Client: The target is a DUF192 domain-containing protein from unclassified Candidatus Aminicenantes.

Target sequence: MKKGIILIPLFLTLFCAGQSAKDRFIKVYFSDGFSATAELAVSDEERAQGLMFRDKLNEDQAMLFLFEVEEVHSFWMKNMRFAIDILWLDSQKRIVHLESRVPPCAKDPCPTYVPASPAAFVLEVQAGFAEKHGLRLYDRIDFVLPKISGFRSP

Starting minibinder: DPDYFLDPEEKRRKTIANLEKNIKDLREEIKALKESGEDEELIREHEEHLKEQEERLEEVRKEA

In silico complex, binder last:
Amino acid sequence: MKKGIILIPLFLTLFCAGQSAKDRFIKVYFSDGFSATAELAVSDEERAQGLMFRDKLNEDQAMLFLFEVEEVHSFWMKNMRFAIDILWLDSQKRIVHLESRVPPCAKDPCPTYVPASPAAFVLEVQAGFAEKHGLRLYDRIDFVLPKISGFRSP
Amino acid sequence: DPDYFLDPEEKRRKTIANLEKNIKDLREEIKALKESGEDEELIREHEEHLKEQEERLEEVRKEA
Repeated sequence: MKKGIILIPLFLTLFCAGQSAKDRFIKVYFSDGFSATAELAVSDEERAQGLMFRDKLNEDQAMLFLFEVEEVHSFWMKNMRFAIDILWLDSQKRIVHLESRVPPCAKDPCPTYVPASPAAFVLEVQAGFAEKHGLRLYDRIDFVLPKISGFRSP
Repeated sequence: DPDYFLDPEEKRRKTIANLEKNIKDLREEIKALKESGEDEELIREHEEHLKEQEERLEEVRKEA
């Protein structure tokens, strides 16, 4: 009467090692000195998921999208549950395009938001954040990136 | 414009408070990085960022 031990341990080792090691958080600093904790979106899958299906984004929370190529990166609000501000940053971490209070999109087709300039990063923050914190085009967003396996910033 | 409605002195006080918090947090983070034996370059980048925050705080305090 010894059965059922083998199935559970094998399942845990396959899932635990591969997924949680990729979640990273860094501090980002704004021109008024305010700071937020940003979740990094680095892989194609992480960037495609973004903040989809999340319930909210607090003022001190953000998502920072990392791109290996500085180019025009279009965004959409498919499967978002709340409005956000979207900040496109060049390779010198300066705001080159801003979309304020971008509404969620529940139903196809979803509009895309196309920045006016190439970007190396995109920062998503709480709706109205840019107005509240006085953020303007070419303001620098300060942050230090950790070493990320398989990623080279432009 | 939110900047239009804020008292300039209140905006300055908020900025000072933010910078003081950032400096405290960065010092703690740098200490933890050094104790964990992290990459020297990562530590140096955090130290440069700390210096920038300290310089900004000094500048903002002088604007009064």

Consultant: All structures and outcomes here are computed predictions, judged at the interface rather than measured.

Client: What does p.Thr15Ser do? The binder's Thr15 only grazes the target's Asp32.

Consultant: Predicted binding is reduced, so the start remains the running best. Ser15 hydrogen-bonds to the backbone of Asp32, and the contacts don't explain the loss.

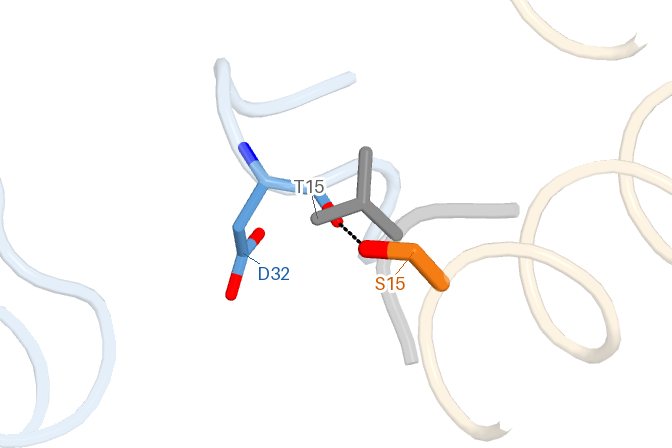
The p.Thr15Ser mutation beside Asp32, with the old side chain gray, the new one orange and target residues blue. In every panel, a dashed line is a polar contact in that particular model; the text goes by what most predictions agree on, which may be fewer bonds.

Client: And p.Thr15Ser+p.Glu48Gly? Glu48, in the binder's second helix, has no lasting target contact.

Consultant: This variant scores below the start, and its placement on the target is uncertain. Glycine may loosen the helix, but Ser15 is already unfavorable alone.

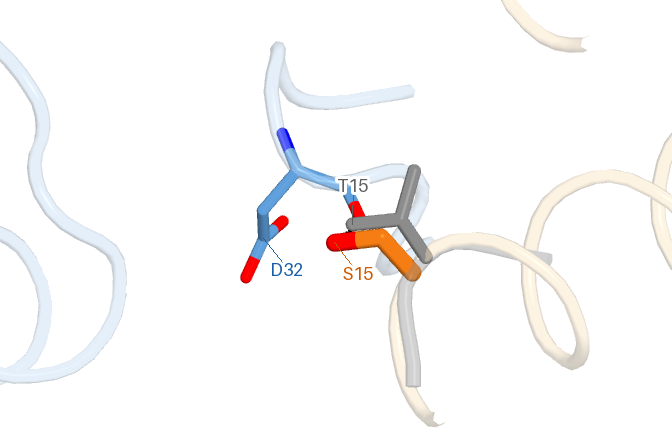
The p.Thr15Ser mutation near target Asp32.

Client: What about p.Glu47Gln, at another second-helix position without a stable contact?

Consultant: Predicted binding is essentially unchanged. Gln47 doesn't engage the target either, so charge here probably matters little.

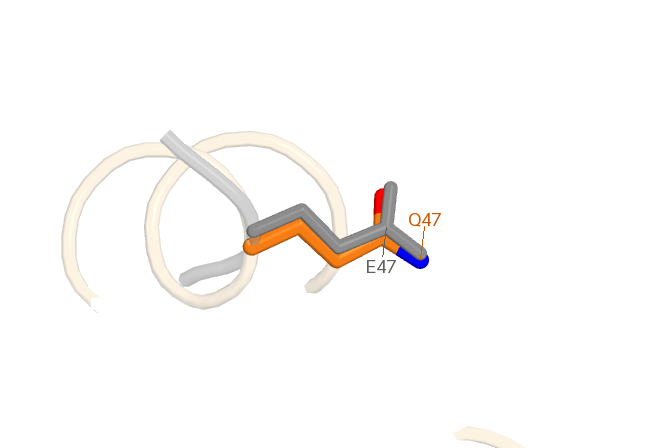
The p.Glu47Gln mutation, with no target residue near enough to draw.

Client: Take p.Thr15Asn+p.Asn18Tyr+p.Arg56Tyr. Thr15 grazes target Asp32, Asn18 hydrogen-bonds to that residue's backbone and rests on Gly33 and Phe34, and Arg56 bonds to the target's Ser31 backbone.

Consultant: Predicted binding is far weaker, with no reliable binding arrangement. Replacing both hydrogen-bonding residues may unseat the binder, but no single mutation can be blamed.

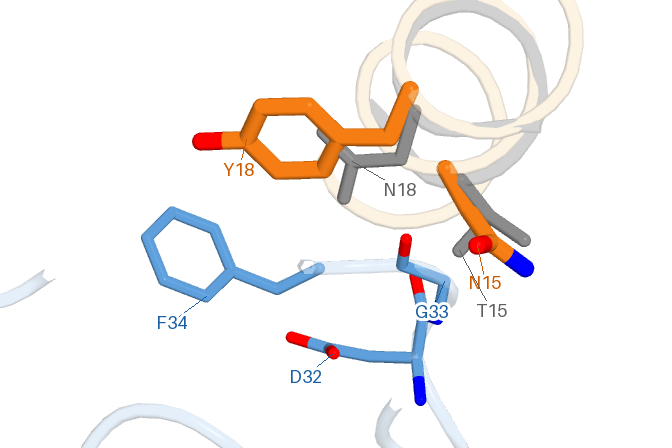
The p.Asn18Tyr and p.Thr15Asn mutations laid onto the earlier design's pose, by target Asp32, Gly33 and Phe34.

Client: How does p.Leu42Tyr+p.Glu52Arg fare? Leu42 brushes the target's Val144, Leu145 and Pro146, while Glu52 sits near its similarly charged Asp142.

Consultant: Predicted binding is improved, making this the running best. Tyr42 lies against all three nonpolar residues, and Arg52 forms a salt bridge with Asp142, despite the target's positive Arg140 nearby. Fuller packing and charge pairing plausibly both help. The binder's first helix gains contacts with Asp32 and Gly33, but loses those with target Lys27, Phe34 and Ser35.

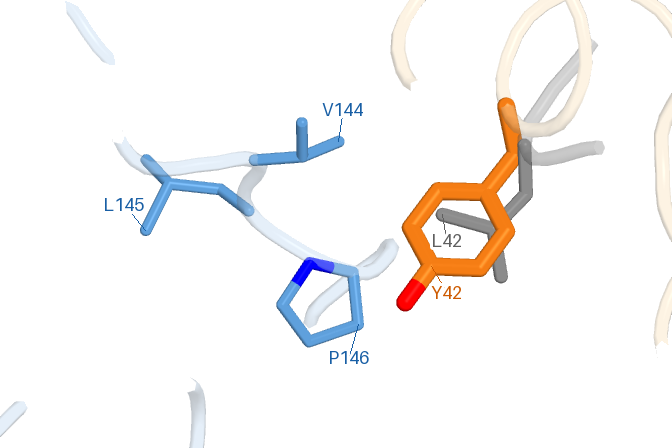
The p.Leu42Tyr mutation against target Val144, Leu145 and Pro146.

Client: And p.Gln53His? Gln53 only skims the target's Tyr29 and Asp142.

Consultant: It scores level with the running best and isn't kept. His53 settles against Tyr29, apparently adding too little to matter.

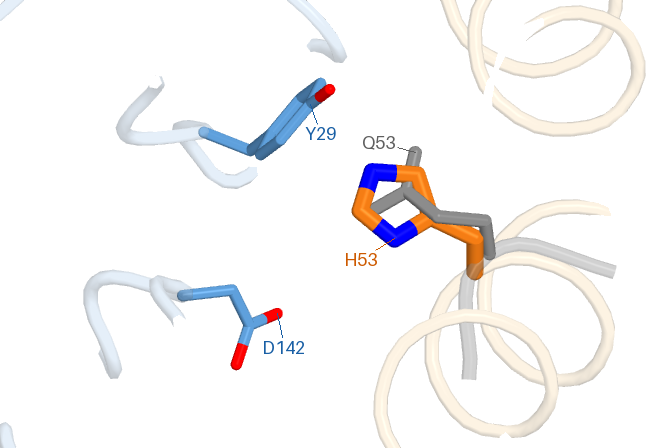
The p.Gln53His mutation near target Tyr29 and Asp142.

Client: Consider p.Thr15Ser+p.Asn18Leu+p.His46Met. Thr15 now rests on target Asp32, Asn18 bonds to that backbone and touches Gly33, and His46 meets target Val144.

Consultant: This is predicted to strengthen binding, and all three mutations carry forward. Ser15 takes over the backbone hydrogen bond, Leu18 covers Gly33, and Met46 offers Val144 a nonpolar partner. Serine alone was unfavorable, so it may need leucine beside it, or the other mutations may outweigh its cost.

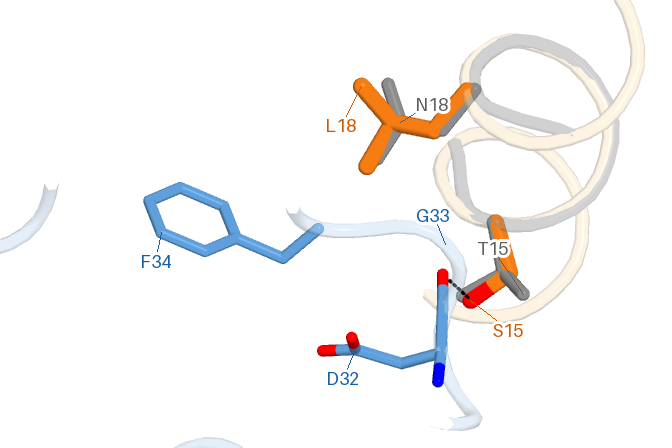
The p.Asn18Leu and p.Thr15Ser mutations by target Asp32, Gly33 and Phe34, with the old binder laid onto the new pose.

Client: What about p.Glu35Met+p.Glu41Asn? Glu35 has no consistent partner, and Glu41 just reaches the target's Lys147.

Consultant: Predicted binding holds steady, and neither is kept. Neither new residue maintains a target contact, suggesting both positions are peripheral.

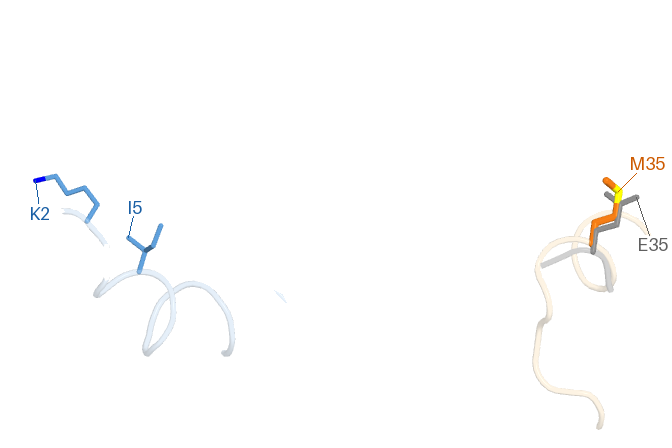
The p.Glu35Met mutation with target Lys2 and Ile5.

Client: Then p.Asp3His+p.Leu18Phe+p.Leu19Tyr? Asp3 forms a salt bridge with the target's Lys132, and both leucines rest on its Gly33.

Consultant: The combination is computed to be unfavorable. Both aromatics spread onto target Asp32, Phe18 reaches Phe34, and Tyr19 bonds to the Ser31 backbone. However, His3 loses Lys132, and the binder's Ser15, Arg52 and Arg56 lose packing, which may outweigh those gains.

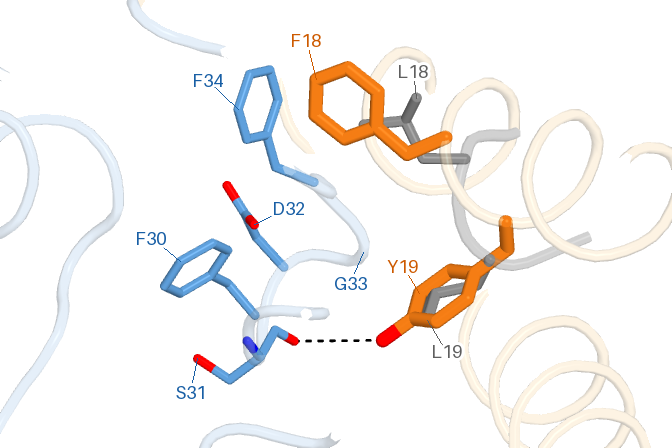
The p.Leu18Phe and p.Leu19Tyr mutations along target Phe30 through Phe34.

Client: And p.Ala32Glu+p.Met46Glu+p.Arg52Met? The binder's Ala32 has no regular partner, Met46 touches target Val144, and Arg52 pairs with Asp142 beside Arg140.

Consultant: The variant scores below the running best. Glu32 stays unengaged, Glu46 puts charge against nonpolar Val144, and Met52 gives up the salt bridge. Either of the latter two could be costly, although the binder's Gln53 gains a hydrogen bond to Asp142.

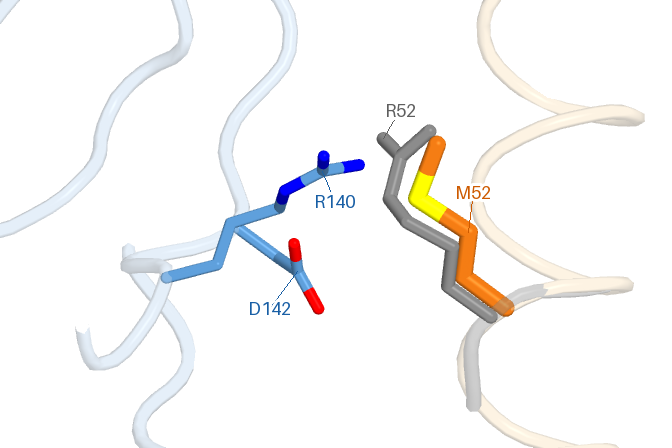
The p.Arg52Met mutation near target Arg140 and Asp142.

Client: What does p.His49Leu do? His49 sits against the target's Tyr29, Asp142 and Val144.

Consultant: Predicted binding is stronger, and this becomes the running best. Leu49 keeps the same partners, while the binder's Leu26 and Gln53 now press on Tyr29. Leucine probably suits the space between an aromatic ring and a valine better than polar histidine, which is costlier to bury.

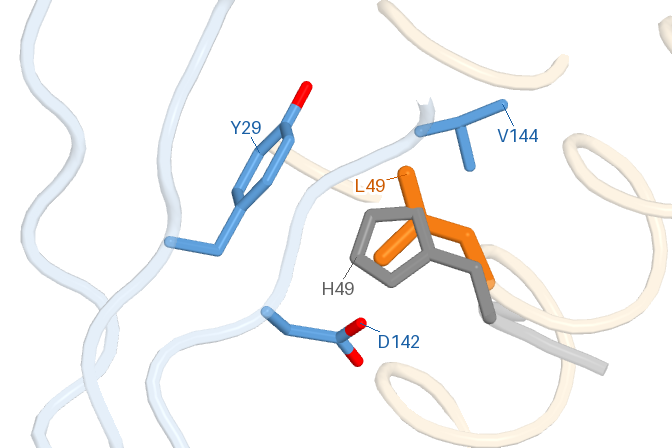
The p.His49Leu mutation among target Tyr29, Asp142 and Val144.

Client: How about p.Leu19Arg+p.Asn22Tyr+p.Glu45Asp? Leu19 touches target Gly33, Asn22 bonds to that residue's backbone and rests on Tyr29, and Glu45 meets target Val144.

Consultant: It is predicted to weaken binding sharply. Asp45 keeps Val144, and Arg19 bonds to the target's Ser31 backbone while the binder's Arg56 stops doing so. Tyr22 reaches target Ser35 but loses the Gly33 hydrogen bond, one possible cause among several.

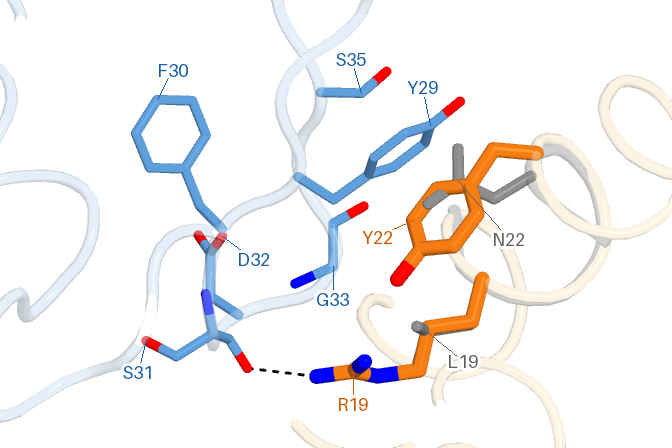
The p.Asn22Tyr and p.Leu19Arg mutations by target Tyr29 through Gly33 and Ser35.

Client: And p.Asn22Gly+p.Glu38Lys+p.Tyr42Arg? Asn22 holds target Tyr29 and Gly33, loop residue Glu38 has no fixed partner, and Tyr42 covers target Val144 through Pro146.

Consultant: This scores far below the running best. Gly22 and Lys38 make no persistent contact, and Arg42 retains only Pro146. Eroding the grip of both helices at once is the likely cause.

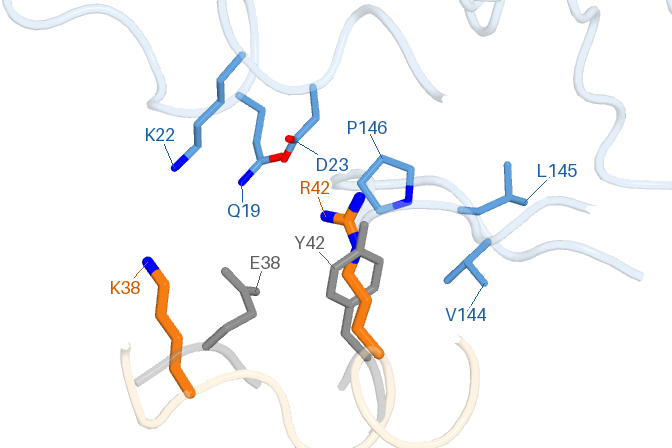
The p.Tyr42Arg and p.Glu38Lys mutations with target Gln19, Lys22, Asp23 and Val144 through Pro146.

Client: What about p.Asn22Tyr alone, replacing the residue that rests on target Tyr29 and bonds to the Gly33 backbone?

Consultant: Predicted binding is greatly reduced. Tyr22 touches the target's Tyr29, Gly33, Phe34 and Ser35, even hydrogen-bonding to Ser35, but the Gly33 bond disappears. Every replacement tried here loses it, suggesting that asparagine's compact amide matters more than broader contact.

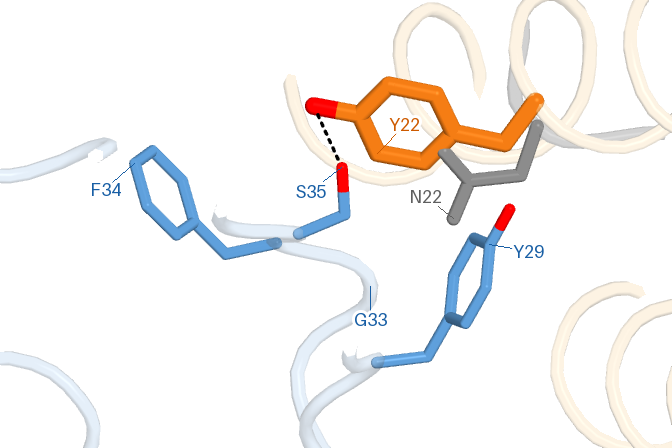
The p.Asn22Tyr mutation among target Tyr29, Gly33, Phe34 and Ser35.

Client: Take p.Leu19Phe+p.Glu45Ala. Leu19 lies on target Gly33, and Glu45 on Val144.

Consultant: Predicted binding is about the same, so the running best stands. Phe19 adds target Asp32 and Ala45 still touches Val144. Both positions seem tolerant, unless the effects cancel.

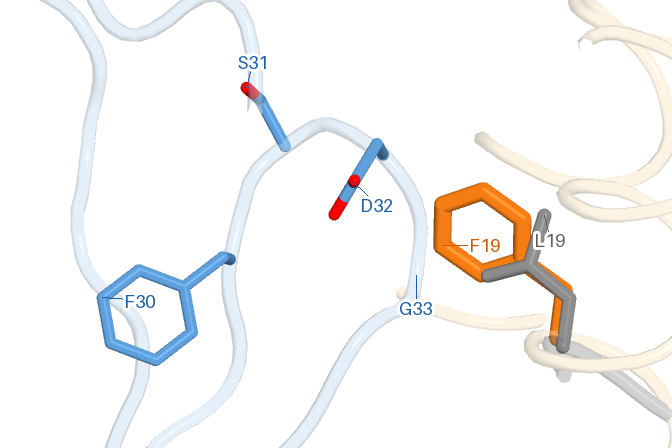
The p.Leu19Phe mutation beside target Phe30 through Gly33.

Client: And p.Leu18Ile+p.Arg52Lys? Leu18 currently covers target Gly33 and Phe34, and Arg52 pairs with Asp142 near Arg140.

Consultant: The pair is computed to be strongly unfavorable. Lys52 keeps the salt bridge, but Ile18 loses Phe34. The binder's Ser15 and Arg56 also lose their backbone hydrogen bonds, and Leu19 leaves Gly33. Isoleucine's branching near the backbone may disturb the fit, though lysine could share the blame.

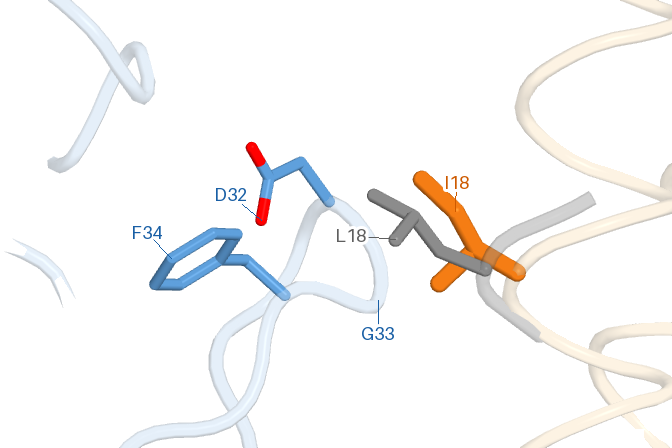
The p.Leu18Ile mutation by target Asp32, Gly33 and Phe34.

Client: Which design comes out best overall?

Consultant: The one carrying p.Thr15Ser+p.Asn18Leu+p.Leu42Tyr+p.His46Met+p.His49Leu+p.Glu52Arg. Its predicted binding is far stronger than the start's, with a confidently modelled interface.

Its sequence: DPDYFLDPEEKRRKSIALLEKNIKDLREEIKALKESGEDEEYIREMEELLKRQEERLEEVRKEA

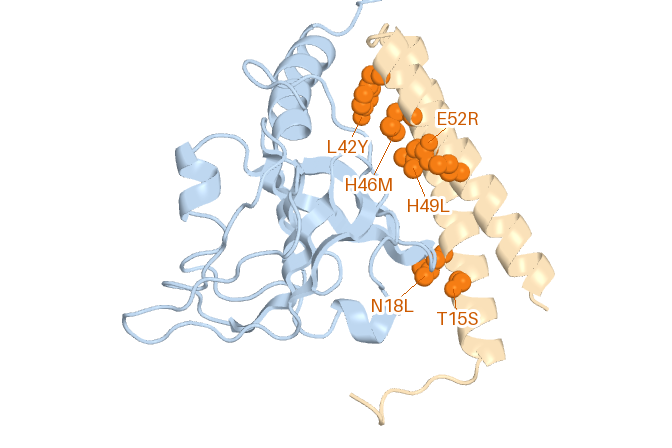
The final complex, with the target pale blue, the binder pale orange and side chains differing from the start as orange spheres.

Client: So what does this target want from a binder?

Consultant: The predictions favor nonpolar packing framed by well-placed polar contacts. Along the target's Ser31 to Phe34 stretch, they favor backbone hydrogen bonds from the binder's Asn22, Ser15 and Arg56, with leucine at 18. Across the target's Tyr29 and Val144 to Pro146, they favor the binder's Leu49, Met46 and aromatic Tyr42, with Arg52 facing the target's acidic Asp142. Only Asn22 and Leu49 have their advantage shown by single mutations; support for the rest comes from combinations.

The predictions disfavor tyrosine or glycine at binder position 22, and combinations that put charge at 42 or 46 or remove Arg52. Even conservative swaps can be costly, and extra contacts don't reliably make up for a lost backbone hydrogen bond.